# Side-chain swaps in a nanobody against a DUF72 protein

The target is a DUF72 domain-containing protein from Pelomicrobium.

Target sequence: MAAAPTYRIHVGAVDWEHPQWVGSFYPEDLPAEWRLAYYNQWFDCVLVPAHRWMAAAAEELARWRADTLDRFRFVLETGPQPVPEEARARAASLGPKLGMWYPTKGGGGPRLEWLLPGEDMKQLAARLRALAGQGHETYLIGQSPDAEYLNRVVTLLELLRL

Starting nanobody sequence: DVQLQESGGGLVQAGGSLRLSCAASGSFLSFPFTGWWRQAPGKEREFVARITRDGSTYLADSVKGRFTISIDSAENTLALQMNRLKPEDTAVYYCFALGRGLYWGQGTQVTVSS

Here is the predicted structure of the unmutated complex.
Amino acid sequence: MAAAPTYRIHVGAVDWEHPQWVGSFYPEDLPAEWRLAYYNQWFDCVLVPAHRWMAAAAEELARWRADTLDRFRFVLETGPQPVPEEARARAASLGPKLGMWYPTKGGGGPRLEWLLPGEDMKQLAARLRALAGQGHETYLIGQSPDAEYLNRVVTLLELLRL
Amino acid sequence: DVQLQESGGGLVQAGGSLRLSCAASGSFLSFPFTGWWRQAPGKEREFVARITRDGSTYLADSVKGRFTISIDSAENTLALQMNRLKPEDTAVYYCFALGRGLYWGQGTQVTVSS
């Protein structure tokens, strides 16, 4: 009968700023301030460390929104301290591109999952199918800044039609 | 792969206007991020303006209020309208497009005489 519903899996890294990507993933002549605009051509989300987004002015957050595609999502890391009211207000500049807070305090929303070290493509394919069927969107984040591996994950999702 | 070609450069007196155009081998709306850089003699390339596919624009402080960037989807061209030109605007102007690579045109000369 009808196929079971599937839920979107967003693939991305922790942060888009990695020294080892300069001259490899990022072209050598790419201006540093354009790295996010380039990054979001390849990946659907990013986990932004707390210190990075909390220090950003509203105009910088507005540039992050403008430099990314409509489907792109930011996951904002929170620290052990409560998020200051003014920082939370500035984060609203991301609008619909604010995908989730991490860690989340409750169920009923998207979830963050980590790419596991040593997971081969067959194991990953089975895991991706399971994640797509769990009834919520997933932010699948690589902890290691391995852009080639992240690209293989994105390619696998495309092959699986997820 | 992606081919970009600038046109519209030339010699103009200070206070005058020029309109630069950039043609692409594919649709400009397929690039989420396009714009213009320039390079004056003996200087490094500097950012001039960019536009996202949703129409949001950003201009360098040195040209803000004088230059306007736009995409004409019907003609499939990226344009830079340059008004109240100054001698310090003299440079080679390069069109760029950012997708899964950074692509540049060959440049068009703009010379502003005093």

All structures and outcomes here are computed by a structure prediction model, not measured, and real binding may differ.

## The flank of CDR2

Binder Tyr58, in CDR2 (numbering runs sequentially along each chain), only grazes target Ala66. What does p.Tyr58Thr do?

Predicted binding stays about the same. Thr58 makes no consistent contact with the target, which suggests that the ring contributes little. The starting design remains the parent, the best design so far, on which each mutant is built and against which it is compared.

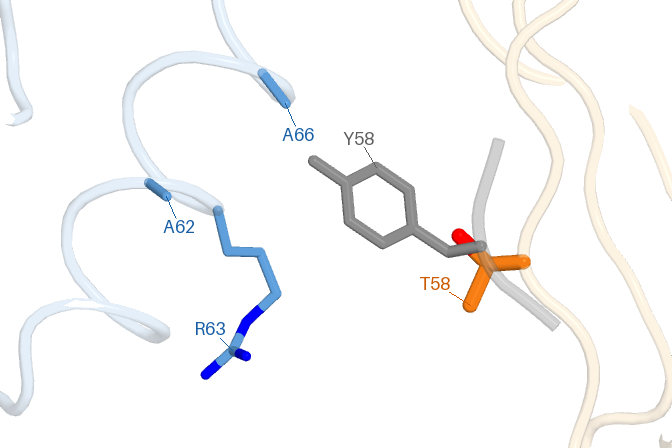
The swap p.Tyr58Thr, with the old side chain in gray, the new one in orange, and target Ala62, Arg63 and Ala66 in blue. Here and below, any dashes link polar atoms that lie close in one sampled model; the text goes by what most predictions agree on, which may be fewer bonds.

## CDR3, CDR1 and the target's helical face

In CDR3, binder Leu98 rests against target Leu30, Ala37 and Tyr38. How does the mutant p.Leu98Asn fare?

It is predicted to bind more weakly, so Leu98 stays. The model cannot place this mutant reliably, leaving its contacts unknown. Asparagine is close to leucine in size, but its amide needs hydrogen-bond partners that this largely nonpolar patch probably fails to supply.

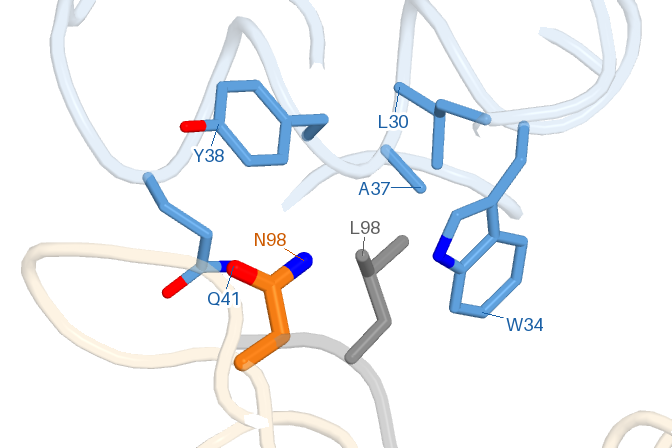
The swap p.Leu98Asn among target Leu30, Trp34, Ala37, Tyr38 and Gln41.

Binder Phe96, also in CDR3, lies against target Trp34. What follows from p.Phe96Gln?

Computed binding goes down, and the parent keeps Phe96. No trustworthy arrangement of the complex emerges. A flexible, polar glutamine is likely a poor substitute for a flat hydrophobic ring beside the target's indole.

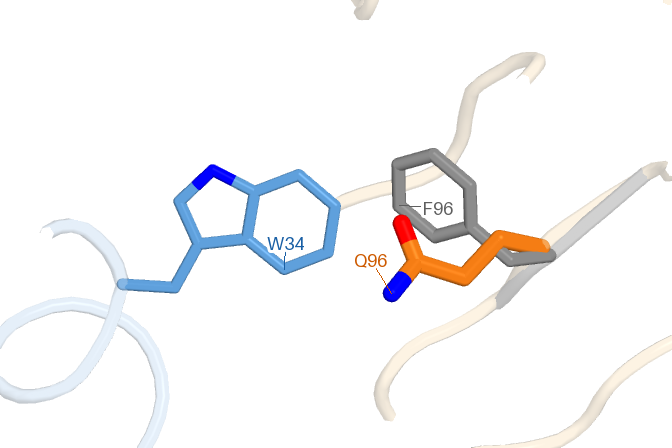
The swap p.Phe96Gln beside target Trp34, with the mutant laid onto the parent's pose.

Binder Phe33, in CDR1, touches target Ala37. Binder Arg100, in CDR3, hydrogen-bonds to the backbone of target Gln41 and leans on target Trp42. What happens with p.Phe33Tyr/p.Arg100Gln?

The double mutant is less likely to bind, by the model, and neither swap is kept. Its position on the target is uncertain. The added hydroxyl may be awkward to bury, or the shorter glutamine may miss the backbone that arginine reaches, but this mutant cannot separate the two effects.

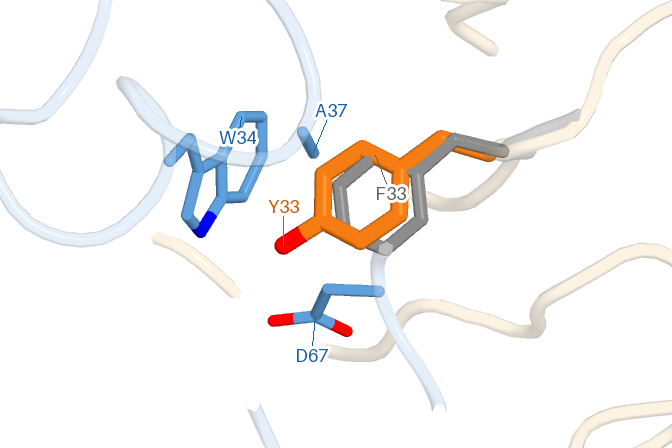
The swap p.Phe33Tyr with target Trp34, Ala37 and Asp67.

Suppose binder Arg100 changes alone, at its site beside target Gln41 and Trp42. What is the effect of p.Arg100Leu?

Predicted binding is weaker, and Arg100 is retained. The model gives no dependable pose. Leucine could in principle lie against a tryptophan, but its side chain cannot donate a hydrogen bond, so hydrophobic contact alone seems insufficient here.

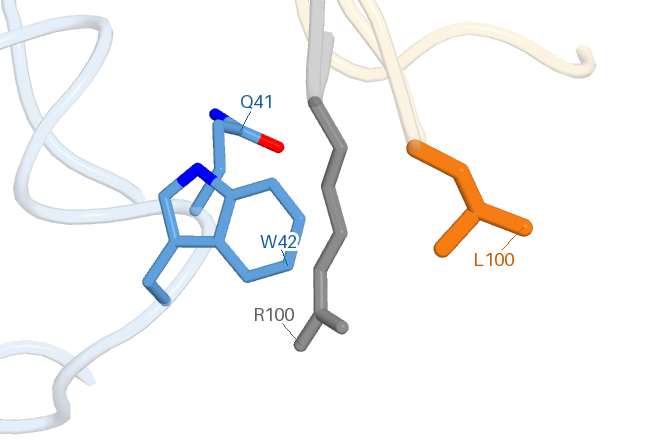
The swap p.Arg100Leu next to target Gln41 and Trp42.

## Around target Asp67 and Gln41

Binder Thr52, in CDR2, makes only glancing contact with target Ala66. How does p.Thr52Asn compare with the parent?

This mutant is predicted to bind far more tightly and becomes the parent. Asn52 brushes target Asp67, a contact too slight to explain so large a gain. The amide might suit this polar spot or help shape CDR2, but both ideas are conjecture.

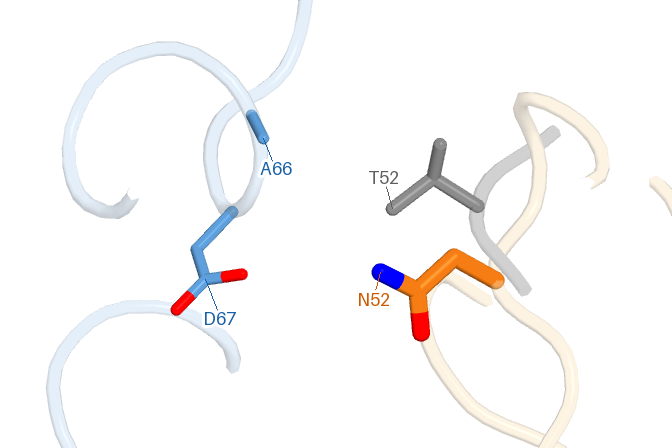
The swap p.Thr52Asn near target Ala66 and Asp67.

Binder Arg53, in CDR2, lightly touches target Leu69, while binder Gly99, in CDR3, skims target Tyr38 and Gln41. What comes of p.Arg53Gly/p.Gly99Asp?

The mutant is expected to be a weaker binder, and both swaps are dropped. Neither new residue holds a contact with the target, and binder Arg50 loses the packing against target Trp34 that it has in the parent. Glycine may loosen CDR2, or aspartate may bring a charge with no partner to the interface; either could be responsible.

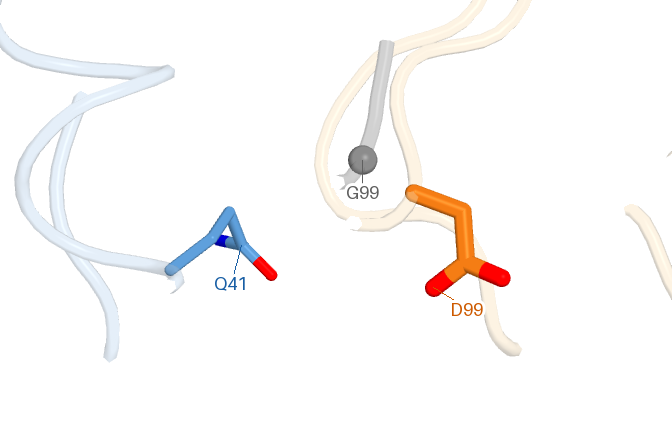
The swap p.Gly99Asp beside target Gln41.

In the current parent, binder Arg100 lies along target Gln41 and Trp42 and still hydrogen-bonds to the Gln41 backbone. What does p.Arg100Val do?

Computed binding goes down sharply, so the parent stands. The mutant has no reliable placement. Like leucine, valine lacks arginine's reach, charge and side-chain hydrogen-bond donors, and its branching near the backbone may also constrain the loop.

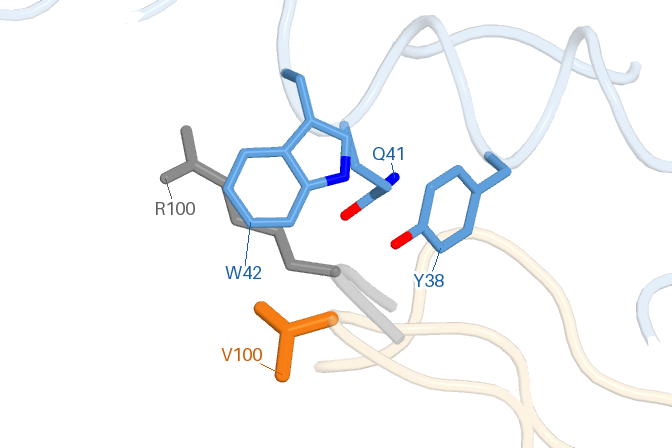
The swap p.Arg100Val with target Tyr38, Gln41 and Trp42.

Binder Arg53 has just its marginal contact with target Leu69. Does p.Arg53Thr change the prediction?

Predicted binding is essentially unchanged, and the parent keeps Arg53. Thr53 also grazes Leu69. Elsewhere, binder Pro32 gains packing against target Ala37 and Leu69, and binder Asn52 gains a hydrogen bond to the backbone of target Ala66. Meanwhile, binder Trp37 parts from target Pro31, and binder Trp104 loses a hydrogen bond to target Asp29. These shifts may cancel out, and a positive charge at position 53 appears dispensable.

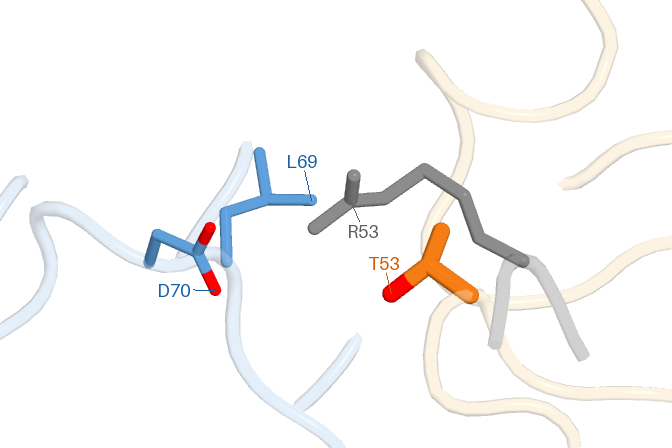
The swap p.Arg53Thr near target Leu69 and Asp70.

## Along target Trp34, Tyr38 and Gln41

Binder Phe96 still sits against target Trp34. What happens when p.Phe96Tyr adds a hydroxyl to its ring?

The mutant is predicted to bind much more weakly and is set aside. Tyr96 still meets Trp34, so the contacts do not account for the loss. One possibility is that the hydroxyl is buried without a partner, which would fit the loss with polar glutamine at the same position.

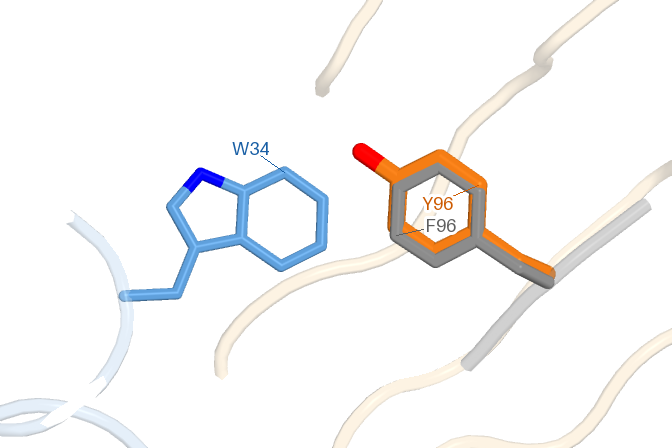
The swap p.Phe96Tyr against target Trp34.

Binder Gly99 has no side chain and only just reaches target Tyr38 and Gln41. How does p.Gly99Glu fare?

By the model, it is far less likely to bind, and the swap is discarded. No well-defined complex is found. Together with the earlier mutant carrying Asp99, this suggests that negative charge is unwelcome here, perhaps because the carboxylate sheds water without gaining a salt bridge.

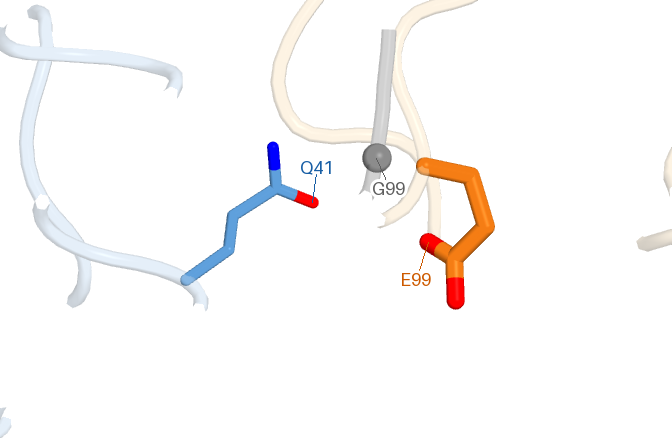
The swap p.Gly99Glu next to target Gln41.

In this parent, binder Phe33 contacts target Trp34, Ala37 and Asp67. What is the result of p.Phe33Trp?

Computed binding goes up, and Trp33 joins Asn52 in the parent. It touches the same target residues, while binder Arg50 loses contact with target Trp34, and binder Leu98 with target Trp34 and Tyr38. The larger indole may fill the space between these helical residues well enough to outweigh those losses.

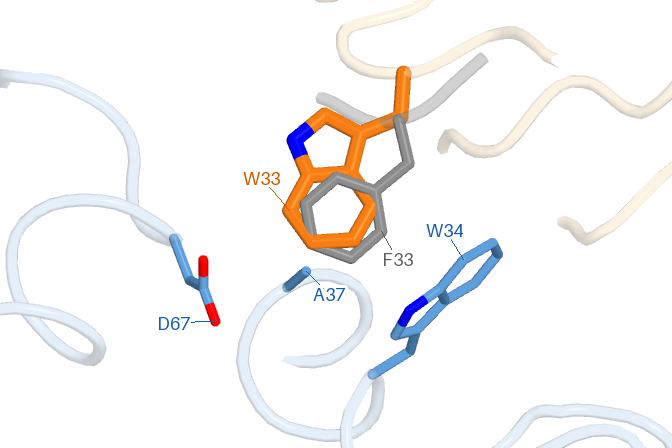
The swap p.Phe33Trp among target Trp34, Ala37 and Asp67.

Binder Gly101, in CDR3, makes faint contact with target Tyr38. What does p.Gly101Val bring?

Predicted binding is far weaker, so glycine stays. The model cannot settle on a pose. There may be no room for a side chain here, or the loop may need backbone angles that glycine adopts easily and valine does not.

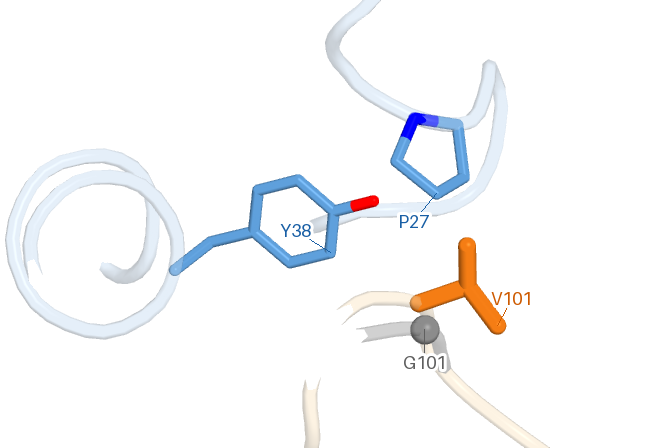
The swap p.Gly101Val near target Pro27 and Tyr38, with the mutant laid onto the parent's pose.

## The CDR loops between target Tyr38 and Leu69

Binder Pro32, in CDR1, rests on target Gln41 in the current parent. How does p.Pro32Phe compare?

The mutant is expected to be a stronger binder and becomes the parent. Phe32 keeps the contact with Gln41 and also reaches target Ala37, Asp67, Thr68 and Leu69. Its ring probably helps by bridging two stretches of the target chain and burying surface that the compact proline leaves exposed.

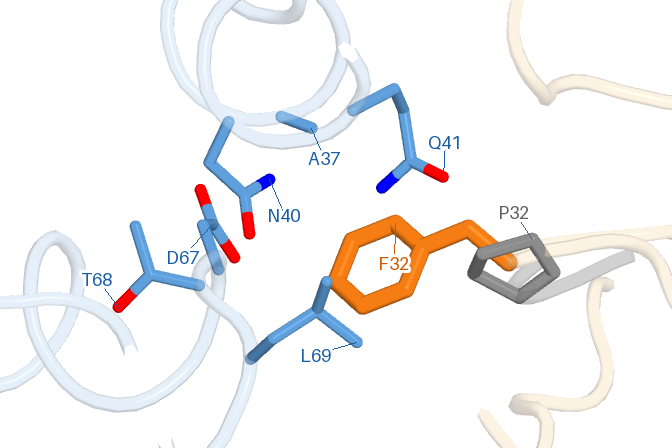
The swap p.Pro32Phe with target Ala37, Asn40, Gln41, Asp67, Thr68 and Leu69.

With Phe32 now in the binder, its Gly101 still just brushes target Tyr38. What does p.Gly101Val do in this setting?

Computed binding again drops steeply, and Gly101 is kept. Once more the placement is uncertain. The same result in two parents points to a local problem of space or loop shape in CDR3, which extra packing from CDR1 does not offset.

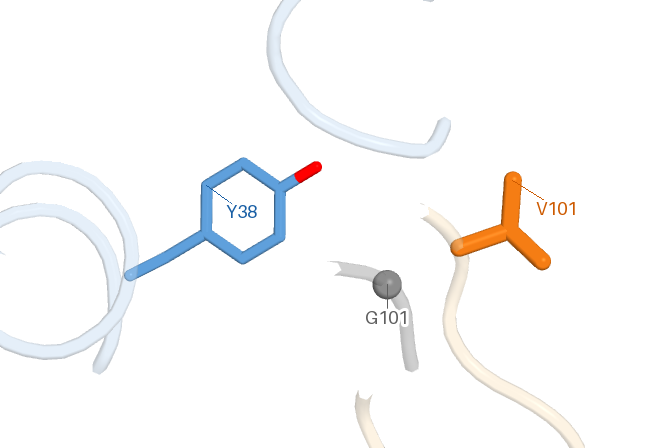
The swap p.Gly101Val beside target Tyr38.

Binder Tyr58 now has no lasting contact with the target, and binder Gly99 skims target Tyr38 and Gln41. What follows from p.Tyr58Thr/p.Gly99Tyr?

This mutant is predicted to bind more tightly, and both swaps pass into the parent. Thr58 has no regular target partner, and Tyr99 only grazes Gln41. Elsewhere, binder Arg53 settles against target Leu69, and the backbone of binder Arg100 gains a hydrogen bond to target Gln41.

The swap at 58 was neutral in the starting design, which hints at a role for Tyr99, though neither is tested alone in this parent. An uncharged ring may steady CDR3, and its acceptance suggests that the trouble with glutamate at 99 is charge more than size.

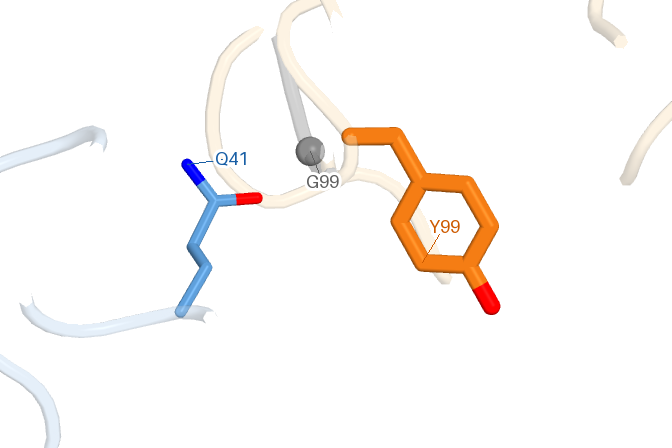
The swap p.Gly99Tyr beside target Gln41.

Binder Trp33 lies against target Trp34, Ala37 and Asp67, and binder Tyr99 lightly touches target Gln41. What happens with p.Trp33Asp/p.Tyr99Gly?

The mutant is expected to be a far weaker binder, and neither swap is kept. The model yields no convincing pose. Asp33 removes a broad ring and would put a negative charge near target Asp67, a plausible cause of the loss. The return to glycine at 99 may also contribute, and the two effects cannot be separated.

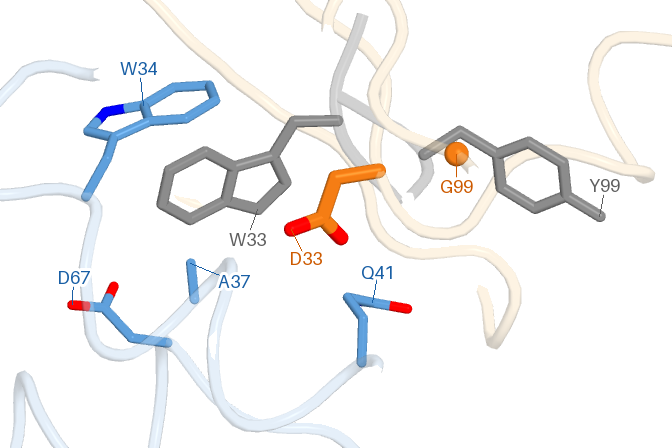
The swaps p.Trp33Asp/p.Tyr99Gly with target Trp34, Ala37, Gln41 and Asp67.

## The whole interface

The best design carries p.Pro32Phe/p.Phe33Trp/p.Thr52Asn/p.Tyr58Thr/p.Gly99Tyr. It is predicted to bind far more tightly than the starting nanobody, and the model is confident about its interface.

Final nanobody sequence: DVQLQESGGGLVQAGGSLRLSCAASGSFLSFFWTGWWRQAPGKEREFVARINRDGSTTLADSVKGRFTISIDSAENTLALQMNRLKPEDTAVYYCFALYRGLYWGQGTQVTVSS

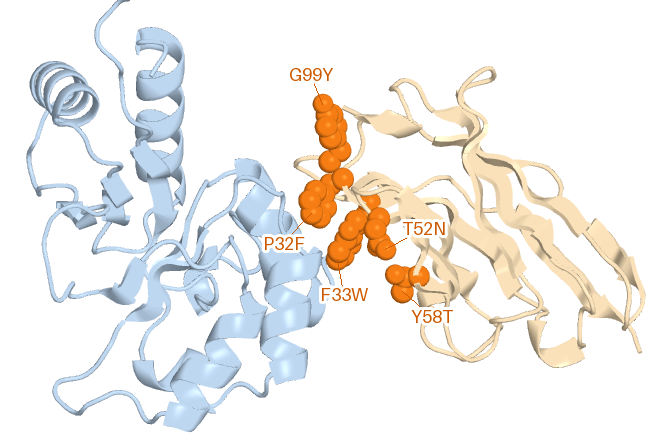
The final complex, with the target in pale blue, the binder in pale orange, and side chains that differ from the start as orange spheres.

The predictions favor a binder that covers the target's helical face with aromatic rings. Target Trp34 is surrounded by binder Trp33 and Phe96, along with framework Trp37 and Phe47, while binder Phe32 spans from target Ala37, Asn40 and Gln41 to Asp67, Thr68 and Leu69. Large rings are favored at binder positions 32 and 33, and phenylalanine is preferred to tyrosine or glutamine at 96.

In CDR3, the model favors arginine at 100, which combines hydrogen bonding to target Gln41 with packing against target Trp42, followed by glycine at 101. It also prefers leucine to asparagine at 98, although that residue is not among the final design's main contacts. At the neighboring target loop, binder Arg45 and Trp104 hydrogen-bond to target Asp29, and binder Leu102 lies against target Asp29 and Leu30; no mutant tests these binder positions.

In CDR2, asparagine at 52 is strongly favored for reasons the contacts leave open, whereas positions 53 and 58 tolerate threonine. The predictions argue against polar groups at binder positions 96 and 98, shorter nonpolar side chains at 100, valine at 101, and negative charge at 99 and probably at 33.